Interviewer: The target is a NUDIX hydrolase from Cyanophyceae, possibly a single domain of it, and the design is a 69-residue minibinder.

Target sequence: MQIHIRHRATVIVETDAGILIVEESNRFYNLPGGGVHQGESHEAAAIRELKEETNLDAVSVQFLFDYCGNIHSVEDRPRHTQHAVFFIEAIGTPQPNDGILQIRFYRPGDDVIMGRSAGQIIEKYLALKLANYSS

Starting design: SDAGREISLIAQAMSDEELEKFKRETEALIKKYEAMGGGAAAIVAFLKNVLQLINIEIVLRALDEREAQ

This is the structural model for those sequences.
Amino acid sequence: MQIHIRHRATVIVETDAGILIVEESNRFYNLPGGGVHQGESHEAAAIRELKEETNLDAVSVQFLFDYCGNIHSVEDRPRHTQHAVFFIEAIGTPQPNDGILQIRFYRPGDDVIMGRSAGQIIEKYLALKLANYSS
Amino acid sequence: SDAGREISLIAQAMSDEELEKFKRETEALIKKYEAMGGGAAAIVAFLKNVLQLINIEIVLRALDEREAQ
Repeated sequence: MQIHIRHRATVIVETDAGILIVEESNRFYNLPGGGVHQGESHEAAAIRELKEETNLDAVSVQFLFDYCGNIHSVEDRPRHTQHAVFFIEAIGTPQPNDGILQIRFYRPGDDVIMGRSAGQIIEKYLALKLANYSS
Repeated sequence: SDAGREISLIAQAMSDEELEKFKRETEALIKKYEAMGGGAAAIVAFLKNVLQLINIEIVLRALDEREAQ
């Protein structure tokens, strides 16, 4: 069975209000991000997607880790999304754009329906943060 | 560019001992170039990013070990 790999840049923006999340479809939330274009770095895709979806401008960008999403079928095609996860410090007023329905800031314990990969990526990020990786 | 991700891949390929050596060498270089002052600001910023990527890998290995137990 041949599995198609989709390369995605996935973005964490965290403020005092929490981690920035976006509603893409009827009450399901995800992290900002999208597919990496041909000839585009993952970092550039992260910056571009954040701007396109939320109108935020990146001030600094830090690669964190890759995350391999689950294999799932979309229209009878097995797909596997590889995320390059970036922490971004951003400026501006977030506004939903480019098909985004709403923007929220997520804190652990919030009653939010999160996409499976987004939830697992947030959990991994929070574990890294608690271990104080920047020391 | 994807330099940060590429450095992360290099760190992932190192043994624990090589990674600790890489950390110590990176810390020493940061200290050296900080002592030189403002002309080295770009080099120091790059090395600090390298150090963050090393620390991330160390933490990820520790998290994986806890899950395997």

How does the binder sit?

Designer: Near its N-terminus, D2 hydrogen-bonds to the target's H42 and the backbone of H42 and E43. On helix 1, R5 forms a salt bridge with the target's D66, and both R5 and S8 lie against its F63. On helix 3, N49, Q52 and L53 meet the target's strand at Q62 and F63, while I56, V59, L60 and L63 cover a largely hydrophobic patch of the target: L64, K124, A127, L128, A131 and Y133. These structures and all the binding effects, however believable, are computed rather than measured.

Interviewer: What does N49→D do?

Designer: It brings a large predicted loss. The binder's N49 hydrogen-bonds to the target's Q62, whereas the mutant has no reliable pose. Aspartate adds a charge and cannot donate a hydrogen bond, and either might matter. The starting design remains the parent, the best so far, on which each mutant is built.

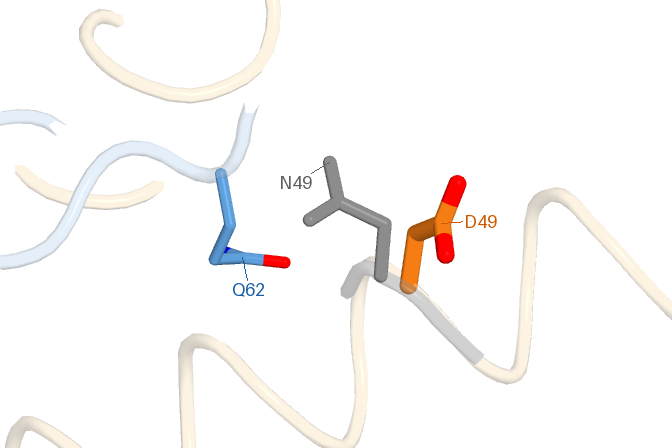
N49→D beside the target's Q62, with the old side chain gray, the new one orange and target residues blue. These views use one predicted model apiece and draw its polar contacts as dashes; the text follows the consensus of the predictions, so the two can differ.

Interviewer: And Q52→F + A62→K?

Designer: The pair is predicted to improve binding and becomes the parent. Glutamine 52 rests against the target's Q62, and phenylalanine also reaches its L64, plausibly burying more nonpolar surface. Binder position 62 has no lasting contact either way, but the two effects can't be separated.

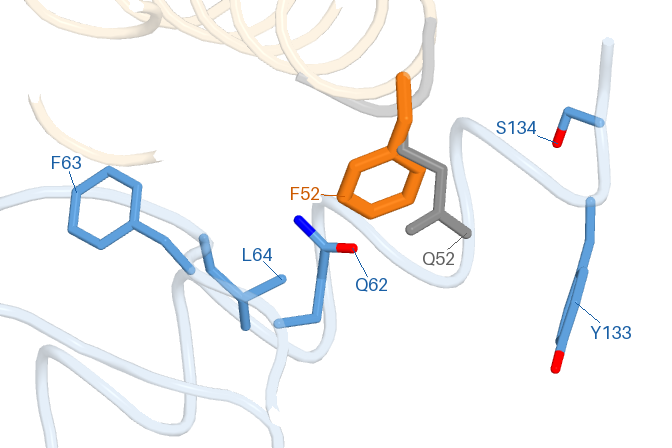
Q52→F with the target's Q62, F63, L64, Y133 and S134.

Interviewer: How about V59→L?

Designer: It underperforms in silico, so valine stays. In this parent, V59 sits against the target's L128, while leucine meets A131 instead. Both side chains are hydrophobic, which suggests that shape matters here.

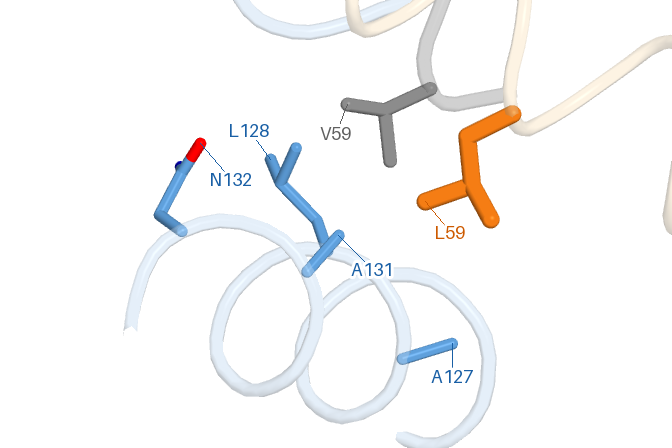
V59→L with the target's A127, L128, A131 and N132.

Interviewer: What happens with L53→Q?

Designer: That is a predicted gain, and it is carried forward. Leucine leans on the target's F63, whereas glutamine hydrogen-bonds to that residue's backbone, probably satisfying an exposed polar group on the strand. The binder's L63 also picks up the target's A131. The gain comes even though N49 loses its bond to Q62 and L60 leaves K124, so that bond alone may not explain the N49→D result.

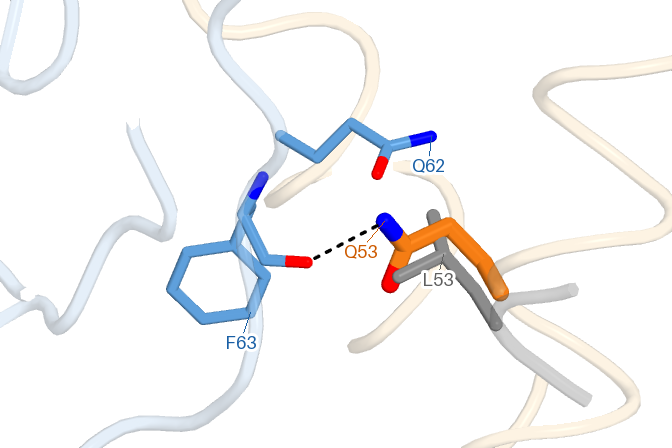
L53→Q with the target's Q62 and F63.

Interviewer: What about L29→E + F52→L + D64→E?

Designer: Together they outperform the parent in silico, and all are kept. By this stage F52 touches only the target's Q62, while leucine reaches Y133 and S134 as well. The binder's I56 regains L64 and Y133, and V59 regains Y133, though L63 lets go of A131. Leucine may let the helix settle better, but the edits at 29 and 64, despite having no stable target contact, could contribute.

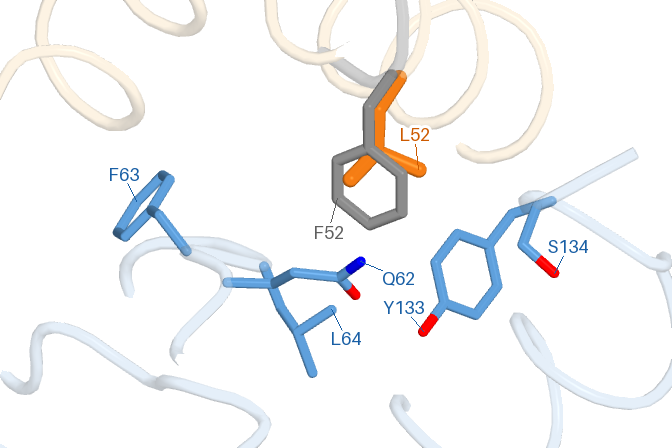
F52→L with the target's Q62, F63, L64, Y133 and S134.

Interviewer: And N55→L?

Designer: It is predicted to impair binding and is dropped. Asparagine grazes the target's Y133 and S135, and leucine only Y133, while the binder's R5 gains close contact with D66. These small shifts don't clearly explain the loss.

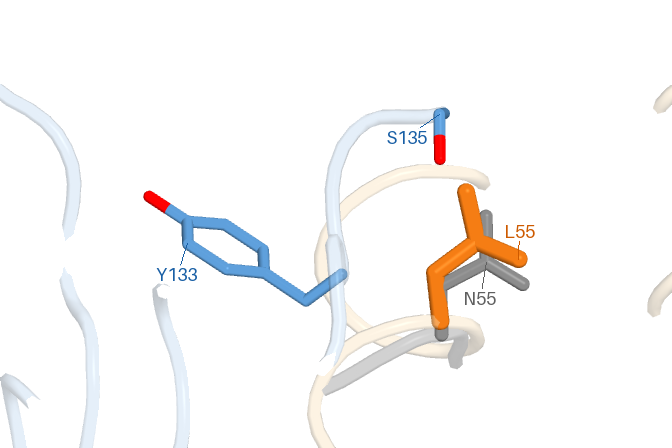
N55→L with the target's Y133 and S135.

Interviewer: How does D2→N + L63→E fare?

Designer: It falls far below the parent in silico. D2's hydrogen bonds to the target's H42 and E43 vanish, and asparagine merely brushes E43. Aspartate's charge probably suits the backbone NH groups near the start of that target helix. Binder position 63 still meets the target's A127, but now sets a charge beside a nonpolar residue, and V59 loses Y133. Either edit could be responsible.

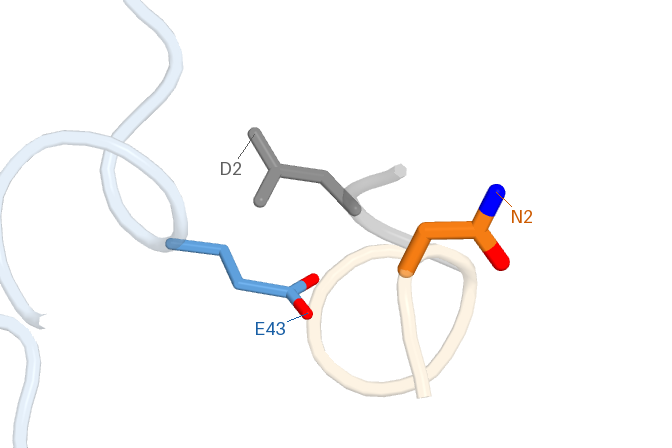
D2→N near the target's E43, with the old binder superimposed on the new pose.

Interviewer: What does V59→I give?

Designer: A predicted gain, making it the new parent. Isoleucine keeps valine's partners on the target: L128, A131 and Y133. It branches at the beta carbon as valine does, so it may fill a little more space while preserving a fit that leucine, tried on an earlier parent, alters.

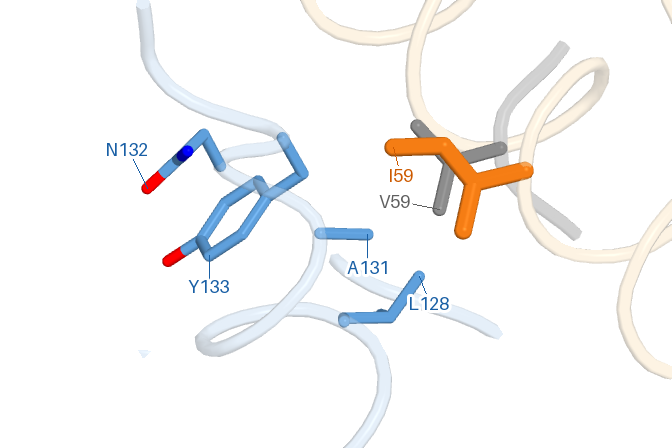
V59→I with the target's L128, A131, N132 and Y133.

Interviewer: And L9→E, on helix 1?

Designer: The predicted loss is large. Leucine only skims the target's D66, and glutamate holds no contact. The binder's L52 also loses S134, and L60 loses L128. A negative charge near D66 may be repelled, disturbing the wider interface.

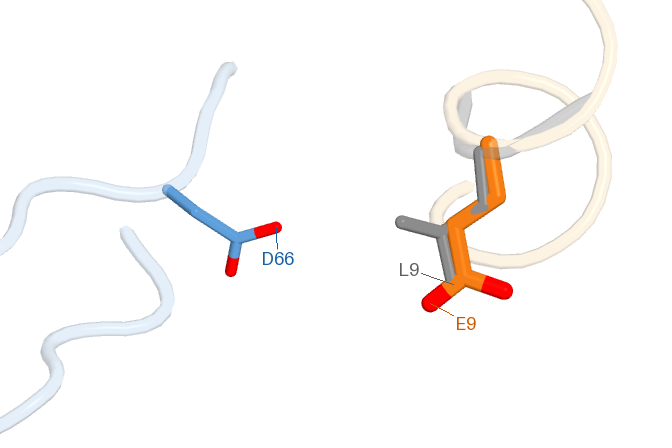
L9→E near the target's D66.

Interviewer: What about S1→Y?

Designer: It underperforms badly in silico. Serine and tyrosine both make just glancing contact with the target's S41 and E43, but in the mutant the binder's D2 lies close to the negative charge of E43. The bulky ring may nudge the terminus into that repulsion.

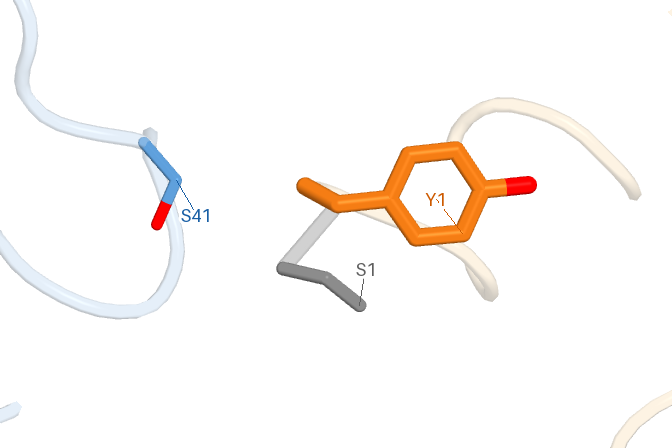
S1→Y near the target's S41.

Interviewer: How about R5→K + L52→T?

Designer: This combination is predicted to impair binding severely. In the parent, R5 lies along the target's H42 and F63 and pairs with D66, while L52 touches Q62, Y133 and S134. The mutant has no dependable pose. Lysine lacks arginine's flat, hydrogen-bonding head and threonine is shorter than leucine, but I can't divide the blame.

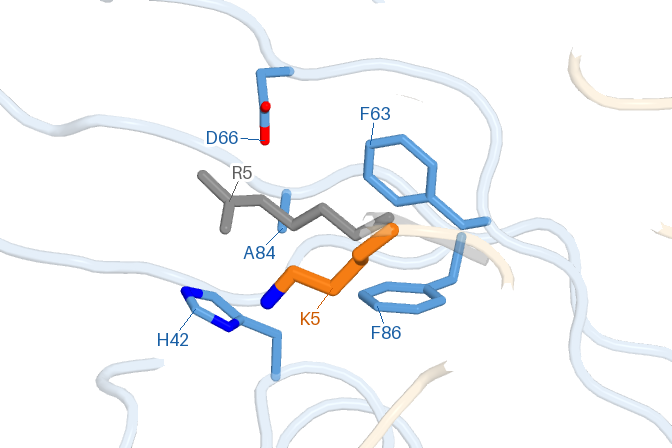
R5→K, overlaid on the parent's pose, with the target's H42, F63, D66, A84 and F86.

Interviewer: And D2→E?

Designer: A large predicted loss follows. Glutamate still touches the target's S41 and hydrogen-bonds to H42, but gives up the snug fit against H42 and the bond to E43's backbone. A new backbone bond from the binder's S1 to E43 doesn't compensate. With the charge unchanged, the extra length seems to be the problem.

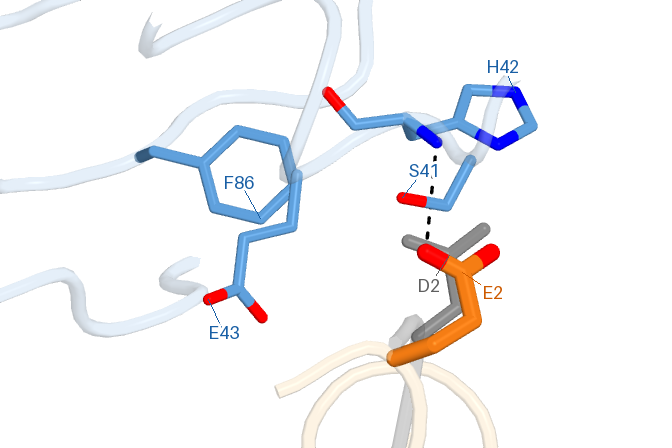
D2→E with the target's S41, H42, E43 and F86.

Interviewer: What happens with L52→D?

Designer: In silico it underperforms by a wide margin. Leucine spans the target's Q62, Y133 and S134, while aspartate scarcely reaches Q62. The binder's I56 and I59 both lose Y133, and I59 trades A131 for N132. A short, charged side chain apparently fails to support the hydrophobic cluster around Y133.

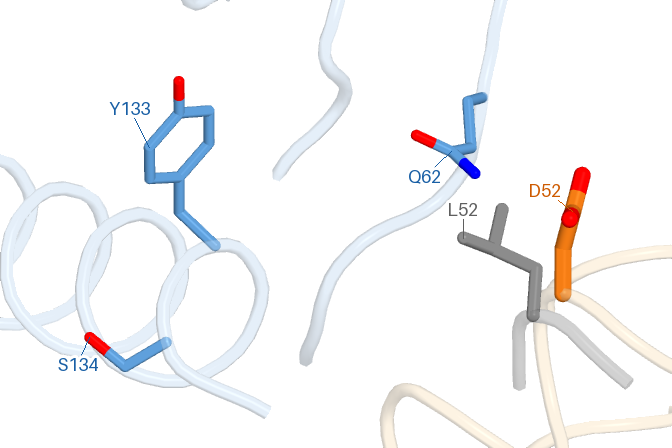
L52→D with the target's Q62, Y133 and S134.

Interviewer: And S8→I?

Designer: Binding is predicted to be greatly impaired. Serine sits against the target's F63, and with isoleucine no convincing pose emerges. There may simply be too little room for a branched side chain.

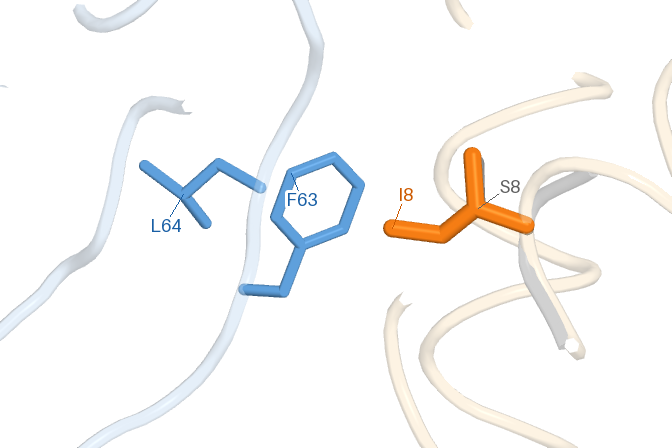
S8→I, overlaid on the parent's pose, with the target's F63 and L64.

Interviewer: What does S1→K + R5→Y do?

Designer: It gives a large predicted loss. The parent's S1 lightly touches the target's S41 and E43, and R5 engages H42, F63 and D66, but the mutant can't be placed with confidence. Tyrosine cannot form the salt bridge and lysine adds bulk and charge at the terminus, though this pair alone can't show which matters more.

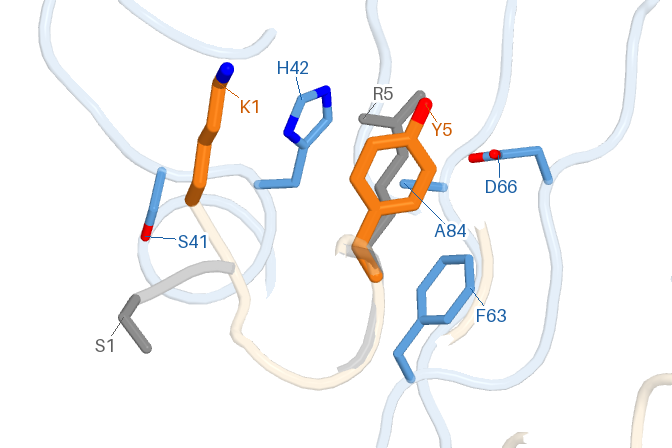
S1→K + R5→Y, overlaid on the parent's pose, with the target's S41, H42, F63, D66 and A84.

Interviewer: How does R5→N fare?

Designer: It heavily underperforms in silico, and its pose is uncertain. Asparagine is short and neutral, so it probably replaces neither arginine's salt bridge to the target's D66 nor its broad contact with H42 and F63.

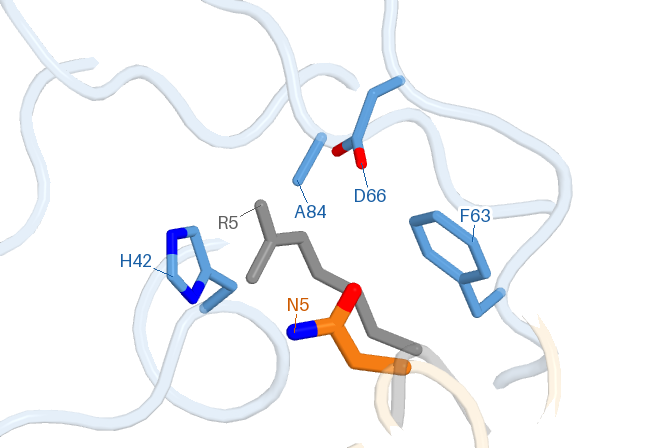
R5→N, overlaid on the parent's pose, with the target's H42, F63, D66 and A84.

Interviewer: What about I56→G?

Designer: That edit is predicted to impair binding sharply. Isoleucine nestles among the target's L64, L128 and Y133, and the mutant yields no trustworthy pose. Glycine likely leaves a hole in the middle of the patch and may also loosen helix 3.

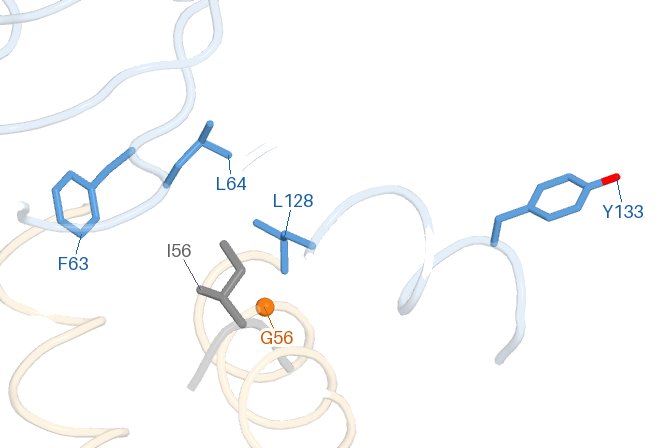
I56→G with the target's F63, L64, L128 and Y133.

Interviewer: And R5→Y alone?

Designer: A predicted loss, though a milder one than with R5→N. Tyrosine keeps contact with the target's H42 and F63 but loses the salt bridge, and the binder's Q12 now hydrogen-bonds to D66. The ring seems to replace arginine's bulk but not its charge. The comparison also suggests that S1→K adds to the damage in the double mutant.

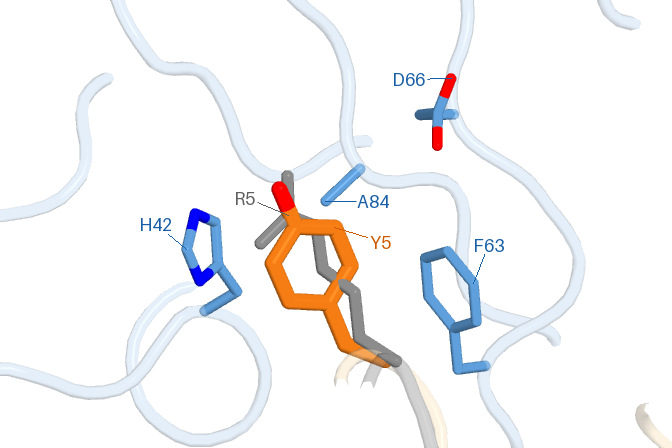
R5→Y with the target's H42, F63, D66 and A84.

Interviewer: What does N55→D give?

Designer: A large predicted loss. Asparagine's faint contacts with the target's Y133 and S135 disappear. The binder's L52 loses Y133 and S134, I56 loses Y133, and I59 picks up N132. Since leucine also underperforms here, this rim position seems to prefer a neutral polar group.

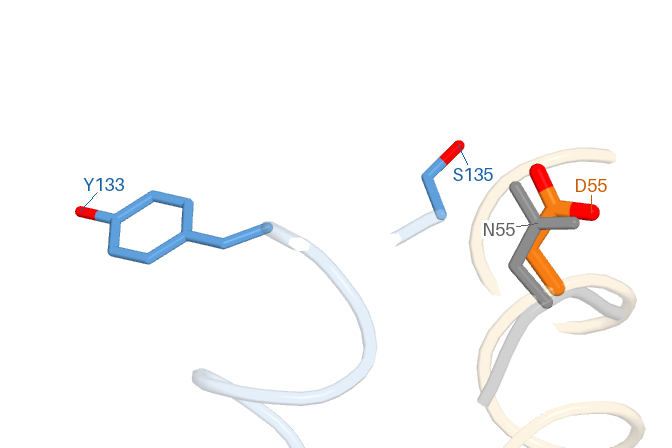
N55→D with the target's Y133 and S135.

Interviewer: Which design comes out best overall?

Designer: The parent established by V59→I. Relative to the start it carries L29→E + Q52→L + L53→Q + V59→I + A62→K + D64→E. It far outperforms the starting design in silico, with a confidently modelled interface.

Final design: SDAGREISLIAQAMSDEELEKFKRETEAEIKKYEAMGGGAAAIVAFLKNVLLQINIEIILRKLEEREAQ

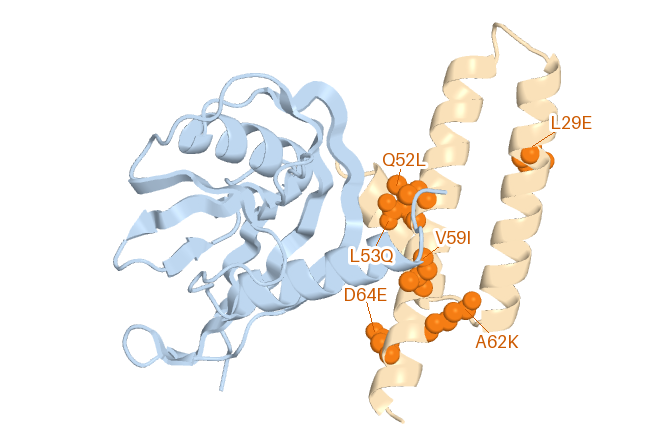
The final complex, with the target pale blue, the binder pale orange and side chains that differ from the start as orange spheres.

Interviewer: So what does this target want from a binder?

Designer: The predictions favor a precise polar anchor beside a well-fitted hydrophobic face. The anchor uses a short acid, D2, at the target's H42 and E43; an arginine, R5, that covers H42 and F63 while pairing with D66; and a small residue, S8, against F63. On helix 3, Q53 offers a hydrogen bond to the target's F63 backbone. The binder's L52, I56 and I59 supply aliphatic side chains around the target's Y133 and L128, with beta branching favored at 59, and L60 and L63 extend that face to K124 and A127.

The predictions argue against extra bulk at binder positions 1 and 8, a longer acid at 2, replacing the arginine at 5, and removing the side chain at 56. They also disfavor leucine at 55 or 59, and acids at 9, 49, 52 and 55, even where the original residue hardly contacts the target.